Nanobody variants against ABC transporter arginine-binding protein 1

The nanobody covers a patch of ABC transporter arginine-binding protein 1, from Pseudomonadota, where a helix ends, turns through a short loop and runs into a strand. The patch offers nonpolar side chains, charged side chains and exposed backbone. All structures and outcomes here are computed, so they describe predicted binding and not measurements.

Target sequence: MIVAGMTPTPEREKRISFSQPVTAFGPGLVVRDDNKKVYRSQQDLKGDIVGTMTGTDYTQALIKSGIPKEVKVYDSPADMMHDLSLGRIAAGMNDYPVMKYHEKSGAYKGMHVVDGYKPEHIAPMAFGVKKGNDKLLADINTALTAMKADGTLQKIKAKWGMP

Starting nanobody: QVQLVESGGGLVQAGGSLRLSCAASGSIFKIYRMGWYRQAPGKQRELVAVILDDGTTIYADSVEGRSTISSDNAKNTVYLQLSSLKPEDTAVYYCNAFAQLAPNPGGPRHYWGQGTQVTVSS

Co-folded model of the target and the binder:
């Protein structure tokens, strides 16, 4: 049984059936507390040195946009956060839920997740099951529908910083 | 370091044409986008045309239909053909590359040429 939150892709759908979306997210930004610039959209990154994560669609979109002064691509979130703390980058871009989790856990000293940043793209997140396990998939979708209807999903999302 | 060498600017009469070229040289790992911006006196620098590494072209509205950008990726060179030139096209034209150096591929940054003057007389 494969039950995991993941973004549906054509390659994954060869082996995995996906539930209805649980949430949808895009990148967020982390900045040092002394960075007073207002970031409402990707355009507001103009002129900044921006760190981001390898292997994401929003990194490729950011590079293609040419909006930042420089894009630094990291394999490790810890290395990106280190450079952010040292002032080597003005902002770090990563999955919004991941960053909100770390912020709420107190991991970001002198840094915070930007409120009100609207990413250019969002991606759905859904449960994946082994292809052909139709009963499990139907059961998952029934549960998600019930949780959406009674507010349980919204409460879980809020507790974990998920959109 | 990346060096951008522009050529092809000059004085031309309205209705005429120019071809700008720009060659990038240096320790380049990859060029993600390359092209041209311009700055007229008293105005902010604005995009004219760029070409991405996948061949996608982007044109400012003011030059669409009168310009063609192309690249020779083997030479790290872009060409901008401007036609039906107007006095309002008078500006300094800057080559730009959004490129990543070798051997330190931390990610791309903007590099700029020194600019070439294009003057369109009425």
């Amino acid at each position: 049984m494969i039950v995991a939150g993941m973004t549906p892709t054509p390659e994954r759908e060869k082996r995995i059936s996906f539930s209805q979306p649980v949430t949808a997210f895009g990148p967020g930004l982390v900045v040092r507390d002394d960075n007073k610039k207002v970031y409402r959209s990707q355009q507001d990154l103009k002129g900044d040195i921006v760190g981001t994560m390898t292997g994401t669609d929003y990194t490729q979109a950011l590079i293609k946009s040419g909006i930042p002064k420089e894009v630094k691509v990291y394999d490790s979130p810890a290395d990106m956060m280190h450079d952010l703390s040292l002032g080597r980058i003005a902002a770090g871009m990563n999955d919004y839920p991941v960053m909100k989790y770390h912020e709420k856990s107190g991991a970001y000293k002198g840094m915070h997740v930007v409120d009100g940043y609207k990413p250019e793209h969002i991606a759905p997140m859904a449960f994946g099951v082994k292809k052909g396990n139709d009963k499990l998939l139907a059961d998952i979708n029934t549960a998600l529908t019930a949780m959406k209807a009674d507010g349980t999903l919204q409460k879980i999302k809020a507790k974990w910083g998920m959109p | 370091q990346v060096q951008l060498v522009e050529s092809g600017g000059g004085l031309v009469q309205a209705g005429g044409s120019l071809r700008l070229s720009c060659a990038a040289s240096g320790s380049i790992f990859k060029i993600y986008r390359m092209g041209w911006y311009r700055q007229a006196p008293g105005k902010q620098r604005e995009l004219v045309a760029v070409i991405l590494d996948d061949g996608t072209t982007i044109y400012a509205d003011s030059v669409e239909g009168r310009s063609t950008i192309s690249s020779d990726n083997a030479k790290n060179t872009v060409y901008l053909q401007l036609s039906s030139l107007k006095p309002e096209d008078t500006a300094v034209y800057y080559c730009n590359a959004f490129a990543q150096l070798a051997p330190n591929p931390g990610g791309p940054r903007h590099y700029w040429g020194q600019g070439t003057q294009v003057t369109v007389s009425s």

Numbering is sequential along each chain, with no antibody scheme. At the start, the binder's Y32 and F98 rest against target I63, its R33 hydrogen-bonds to the backbone of target S65, and its D54 forms a salt bridge with target K64. CDR3 follows the loop and strand, where binder R109 pairs with target E70. Every substitution is made in the binder, on the best design so far, called the parent.

D54→Q with H110→W underperforms the parent in silico. In the parent, D54 in CDR2 pairs with target K64, while H110 in CDR3 lies against target G66 and K69 and hydrogen-bonds to the loop backbone. The variant has no reliable pose. Glutamine removes a charge and tryptophan may be too bulky for the loop, but the two effects cannot be separated. The starting design remains the parent.

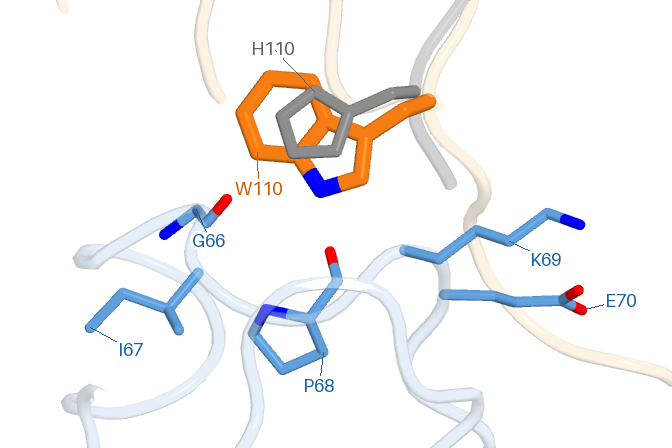
H110→W overlaid on the parent's pose near target G66 to E70, with the old side chain gray, the new one orange and target residues blue. Throughout, dashed lines are the polar contacts of just the one model drawn; a bond that most other predictions lack is treated as absent in the text.

L52→I is expected to enhance affinity. This CDR2 position only grazes target K64, both before and after, so the contacts do not explain the gain. Isoleucine branches closer to the backbone and may help hold CDR2 in shape. The variant becomes the parent.

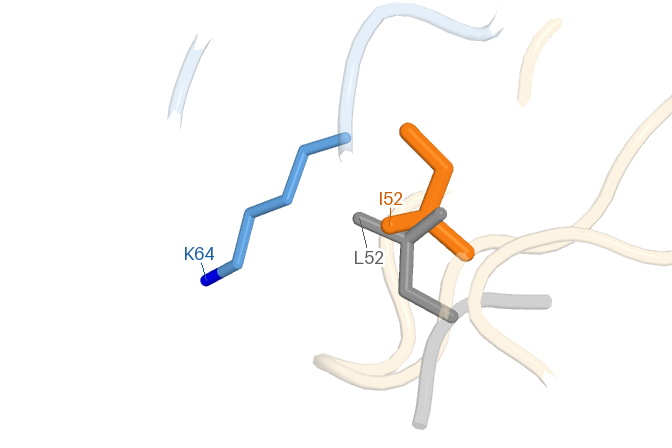
L52→I beside target K64.

D54→W with P108→V outperforms the parent in silico by a wide margin. D54 only brushes target K64 in this parent, and W54 finds no lasting contact, but the neighboring binder residue D53 gains a salt bridge to that lysine. In CDR3, P108 lies against target I63 and V71. V108 keeps the I63 contact and the backbone hydrogen bond to V71, while binder F98 takes up the packing against V71. Binder H110 loses its backbone-to-backbone bond with target K69. The gain may come from a better-seated nonpolar cluster, the new charge pair, or both. Neither substitution can be credited alone, and both are carried forward.

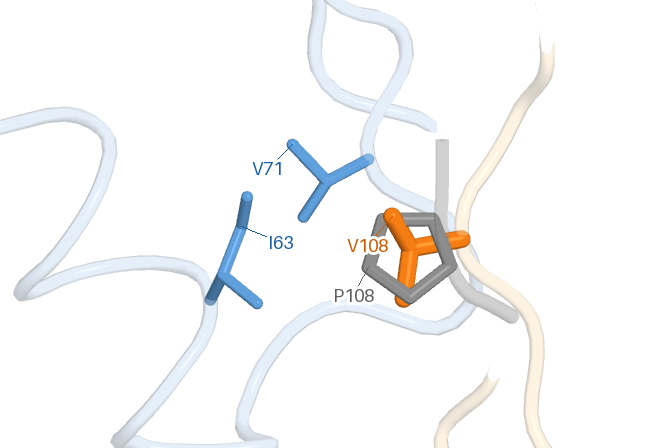
P108→V beside target I63 and V71.

Y32→F with I52→L is expected to reduce affinity sharply. In the parent, Y32 in CDR1 rests on target I63, and I52 now sits against target K64. One substitution removes a hydroxyl and the other restores the earlier leucine. Although both are conservative, the variant cannot be placed on the target with confidence, and it is dropped.

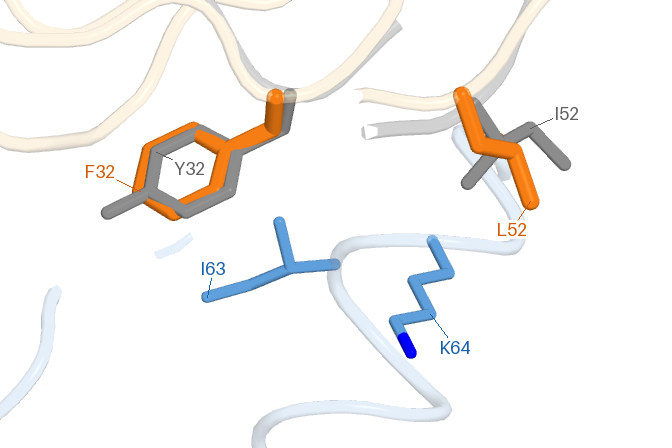
Y32→F and I52→L overlaid on the parent's pose near target I63 and K64.

The variant carrying R33→T and F98→I is expected to be a much weaker binder. The parent's R33, in CDR1, lies along target K64, S65 and G66 and hydrogen-bonds to the backbone of K64 and S65. F98, in CDR3, covers target I63, G66 and V71. No dependable pose emerges with the replacements, so the parent stays. Threonine probably lacks the reach of arginine and isoleucine the broad face of the ring, though either could be responsible.

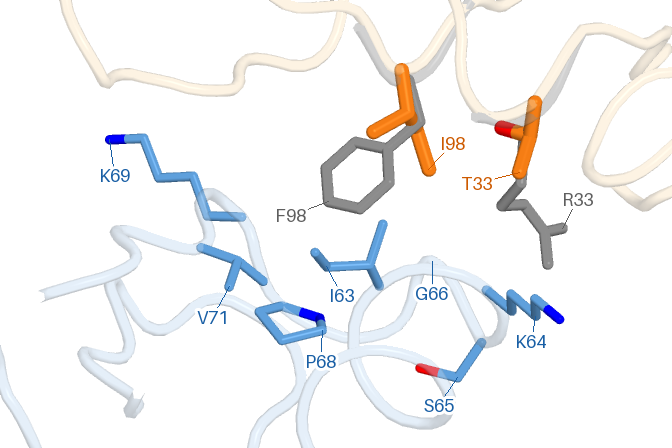
R33→T and F98→I overlaid on the parent's pose near target I63 to G66 and V71.

I52→R underperforms badly in silico. The isoleucine lies against target K64, whereas the arginine variant has no trustworthy pose. A long, positive side chain here could repel the lysine and compete with it for binder D53. Isoleucine is kept.

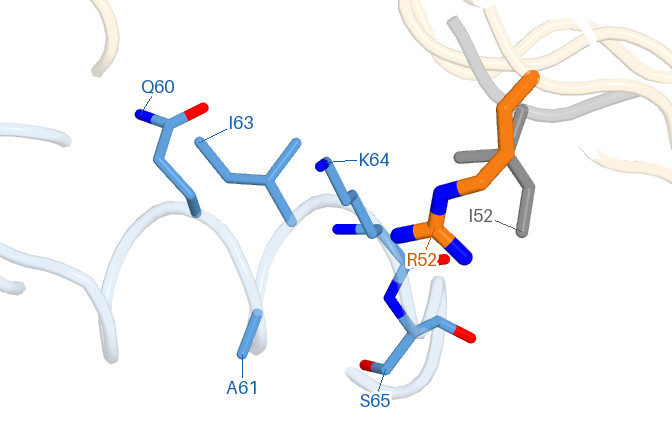
I52→R overlaid on the parent's pose near target Q60, A61 and I63 to S65.

Y32→F on its own is expected to reduce affinity greatly. Phenylalanine still meets target I63, as tyrosine does, but the binder shifts on the target. The hydroxyl has no identified hydrogen bond across the interface, so the contacts leave its role unexplained; it may help organize the binder's own loops. This substitution alone could account for the earlier loss seen with I52→L, and tyrosine stays.

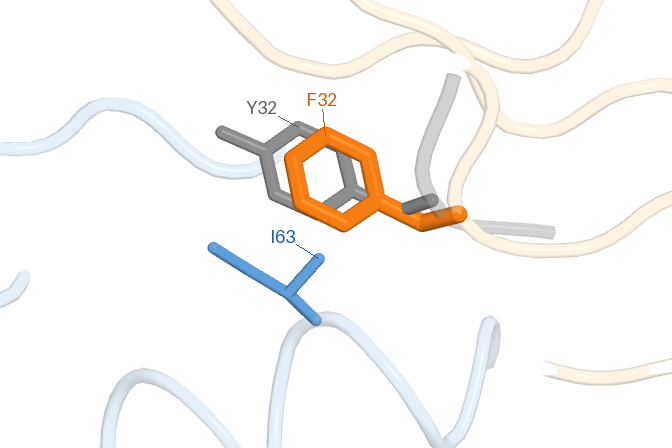
Y32→F beside target I63.

R33→L with N104→E underperforms the parent by a large margin in silico. The binder adopts another pose, in which position 33 has left the helix end and makes only glancing contact with target A24 and P124. Position 104, in CDR3, has no stable target contact as either residue. Suspicion therefore falls on leucine, whose side chain cannot hydrogen-bond, but the pair does not establish this. Neither substitution is kept.

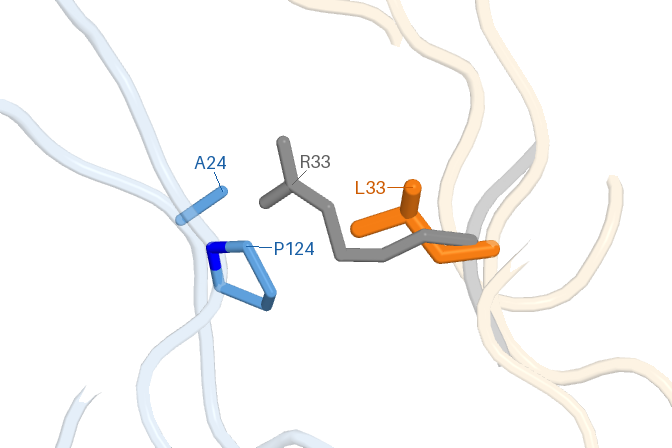
R33→L near target A24 and P124, with the parent overlaid on the variant's pose.

T57→A performs about the same as the parent in silico. Neither threonine nor alanine at this CDR2 position holds a contact with the target, which fits the neutral result. The parent keeps T57.

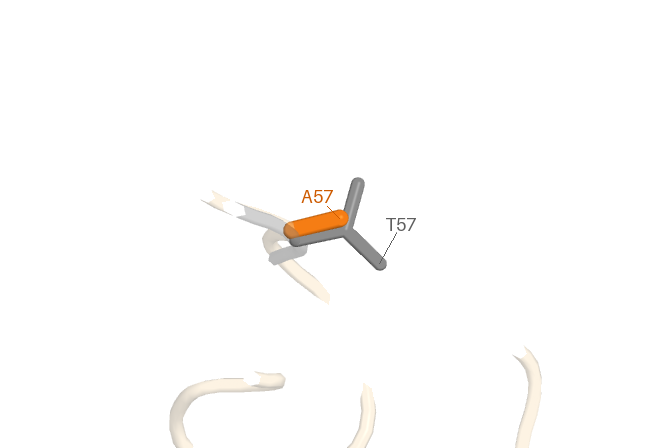
T57→A, with no target residue close enough to be drawn.

With R33→E, the nanobody is expected to be a far weaker binder. Arginine donates hydrogen bonds to the backbone of target K64 and S65, and the glutamate variant yields no convincing pose. The end of a helix exposes carbonyl oxygens and carries a partial negative charge, which likely suits arginine and disfavors a carboxylate, even with a lysine nearby. The variant is set aside.

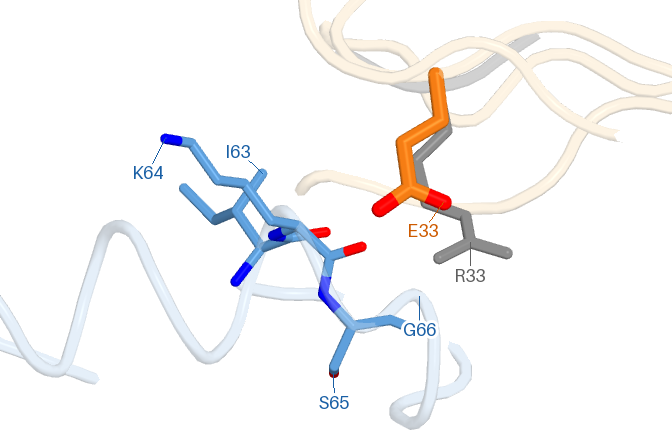
R33→E overlaid on the parent's pose near target I63 to G66.

R33→L alone is expected to reduce affinity steeply. The contacts with target K64, S65 and G66 again give way to a different pose, with leucine just skimming target A24 and P124. The leucine is thus enough to displace the binder without N104→E. Nonpolar bulk apparently cannot replace arginine's bonds to the backbone, and the parent is unchanged.

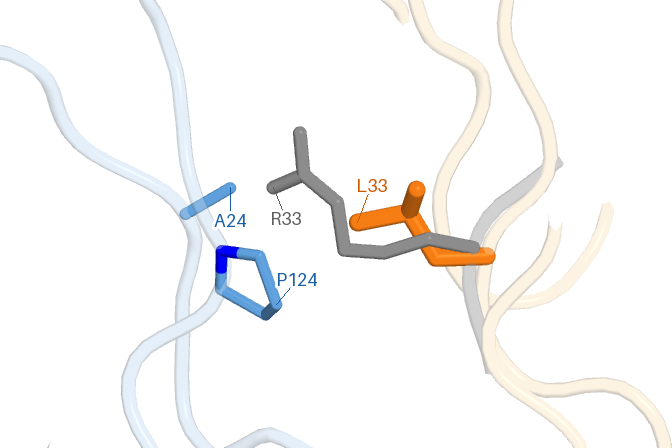
R33→L near target A24 and P124, with the parent overlaid on the variant's pose.

R33→H strongly underperforms in silico. Arginine's hold on target K64 to G66 is replaced by an uncertain placement of the whole binder. Histidine can donate a hydrogen bond, but it is shorter and mostly uncharged, which suggests that this site also needs reach, positive charge or both. Arginine is retained.

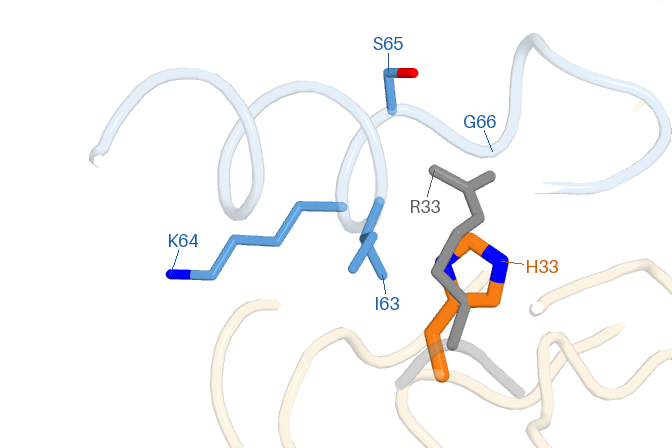
R33→H overlaid on the parent's pose near target I63 to G66.

P105→D with G106→R is expected to enhance affinity. Neither CDR3 position has a persistent target contact in the parent, and D105 gains none. R106, however, lies along target K72, V73 and Y74 and forms a backbone-to-backbone hydrogen bond with V73, a bond that G106 makes in the starting design. The long side chain plausibly extends the interface along the strand and steadies that pairing. Replacing the proline may also let the loop adjust, so the credit stays with the pair, and both enter the parent.

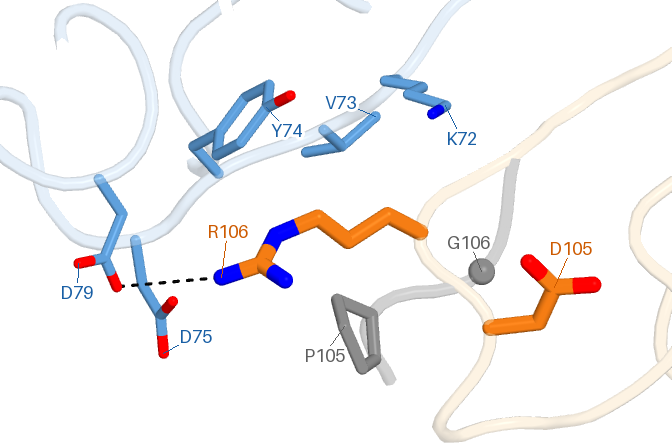
P105→D and G106→R near target K72 to D75 and D79.

R33→Y with F98→N is expected to give a much weaker binder. The parent's arginine grips the helix end and its phenylalanine covers target I63, G66 and V71, but the variant settles into no credible pose. Tyrosine lacks arginine's charge, and asparagine puts a small polar group against a nonpolar patch. Either could be costly, and neither is carried forward.

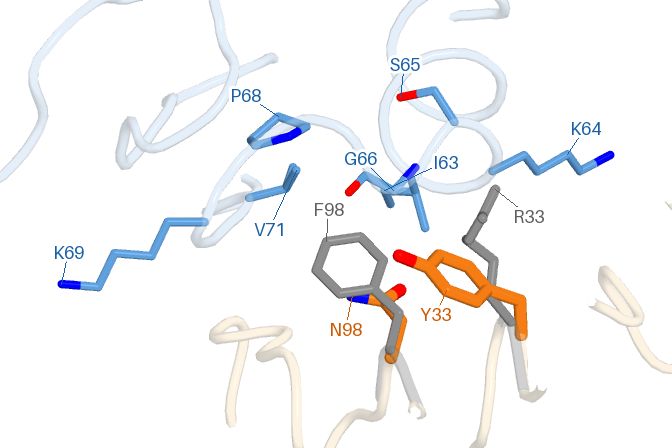
R33→Y and F98→N overlaid on the parent's pose near target I63 to G66 and V71.

R33→G with F98→H falls far short of the parent in silico. Glycine removes the side chain that bonds to target K64 and S65, while histidine offers target I63 and V71 a smaller, more polar ring. The resulting pose is too uncertain to interpret, and the parent stands. Because F98 changes only alongside R33, which is sensitive on its own, the cost of losing the phenylalanine remains unknown.

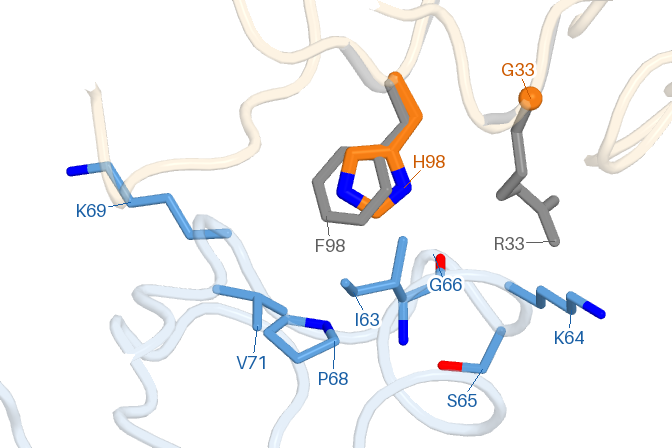
R33→G and F98→H overlaid on the parent's pose near target I63 to G66 and V71.

D53→Y with V108→M is expected to reduce affinity substantially. In the parent, D53 forms the salt bridge with target K64, and V108 touches target I63 while its backbone bonds to V71. The variant has no well-defined pose. Tyrosine gives up the charge pair and the longer methionine may crowd the nonpolar cluster, but their shares are unresolved. Both are discarded.

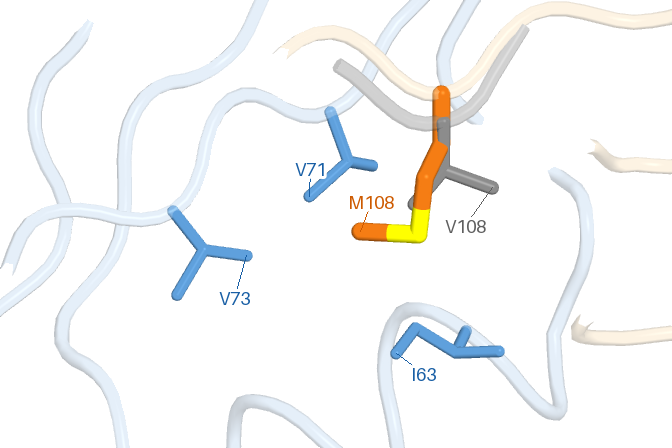
V108→M near target I63, V71 and V73.

The best design overall carries L52→I, D54→W, P105→D, G106→R and P108→V. Its interface is modelled with confidence, and it is expected to be a far stronger binder than the starting nanobody.

Final nanobody: QVQLVESGGGLVQAGGSLRLSCAASGSIFKIYRMGWYRQAPGKQRELVAVIIDWGTTIYADSVEGRSTISSDNAKNTVYLQLSSLKPEDTAVYYCNAFAQLAPNDRGVRHYWGQGTQVTVSS

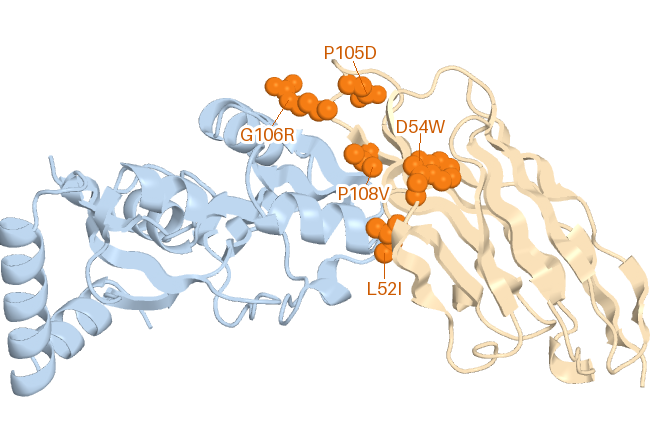
The final complex, with the target pale blue, the binder pale orange and side chains that differ from the start as orange spheres.

The predictions favor a binder that holds the helix end and follows the adjoining strand. The clearest preferences are arginine at binder position 33, bonding to the backbone of target K64 and S65, and tyrosine at 32, against target I63. The nonpolar patch of target I63 and V71 is covered by an aromatic F98 and a compact V108, and target K64 is met by a branched I52 and an acidic D53. Along the loop and strand, binder H110 bonds to the backbone of target G66 and P68, R109 pairs with target E70, and the backbones of V108 and R106 bond to target V71 and V73. The support for D53, F98, R106, V108 and H110 comes from contacts and paired substitutions only, and for R109 from contacts alone.

The predictions argue against replacing R33 with an acidic, nonpolar or shorter side chain, removing the hydroxyl of Y32, or placing arginine at 52 beside the target's lysine. Position 57, away from the interface, appears to tolerate a small substitution.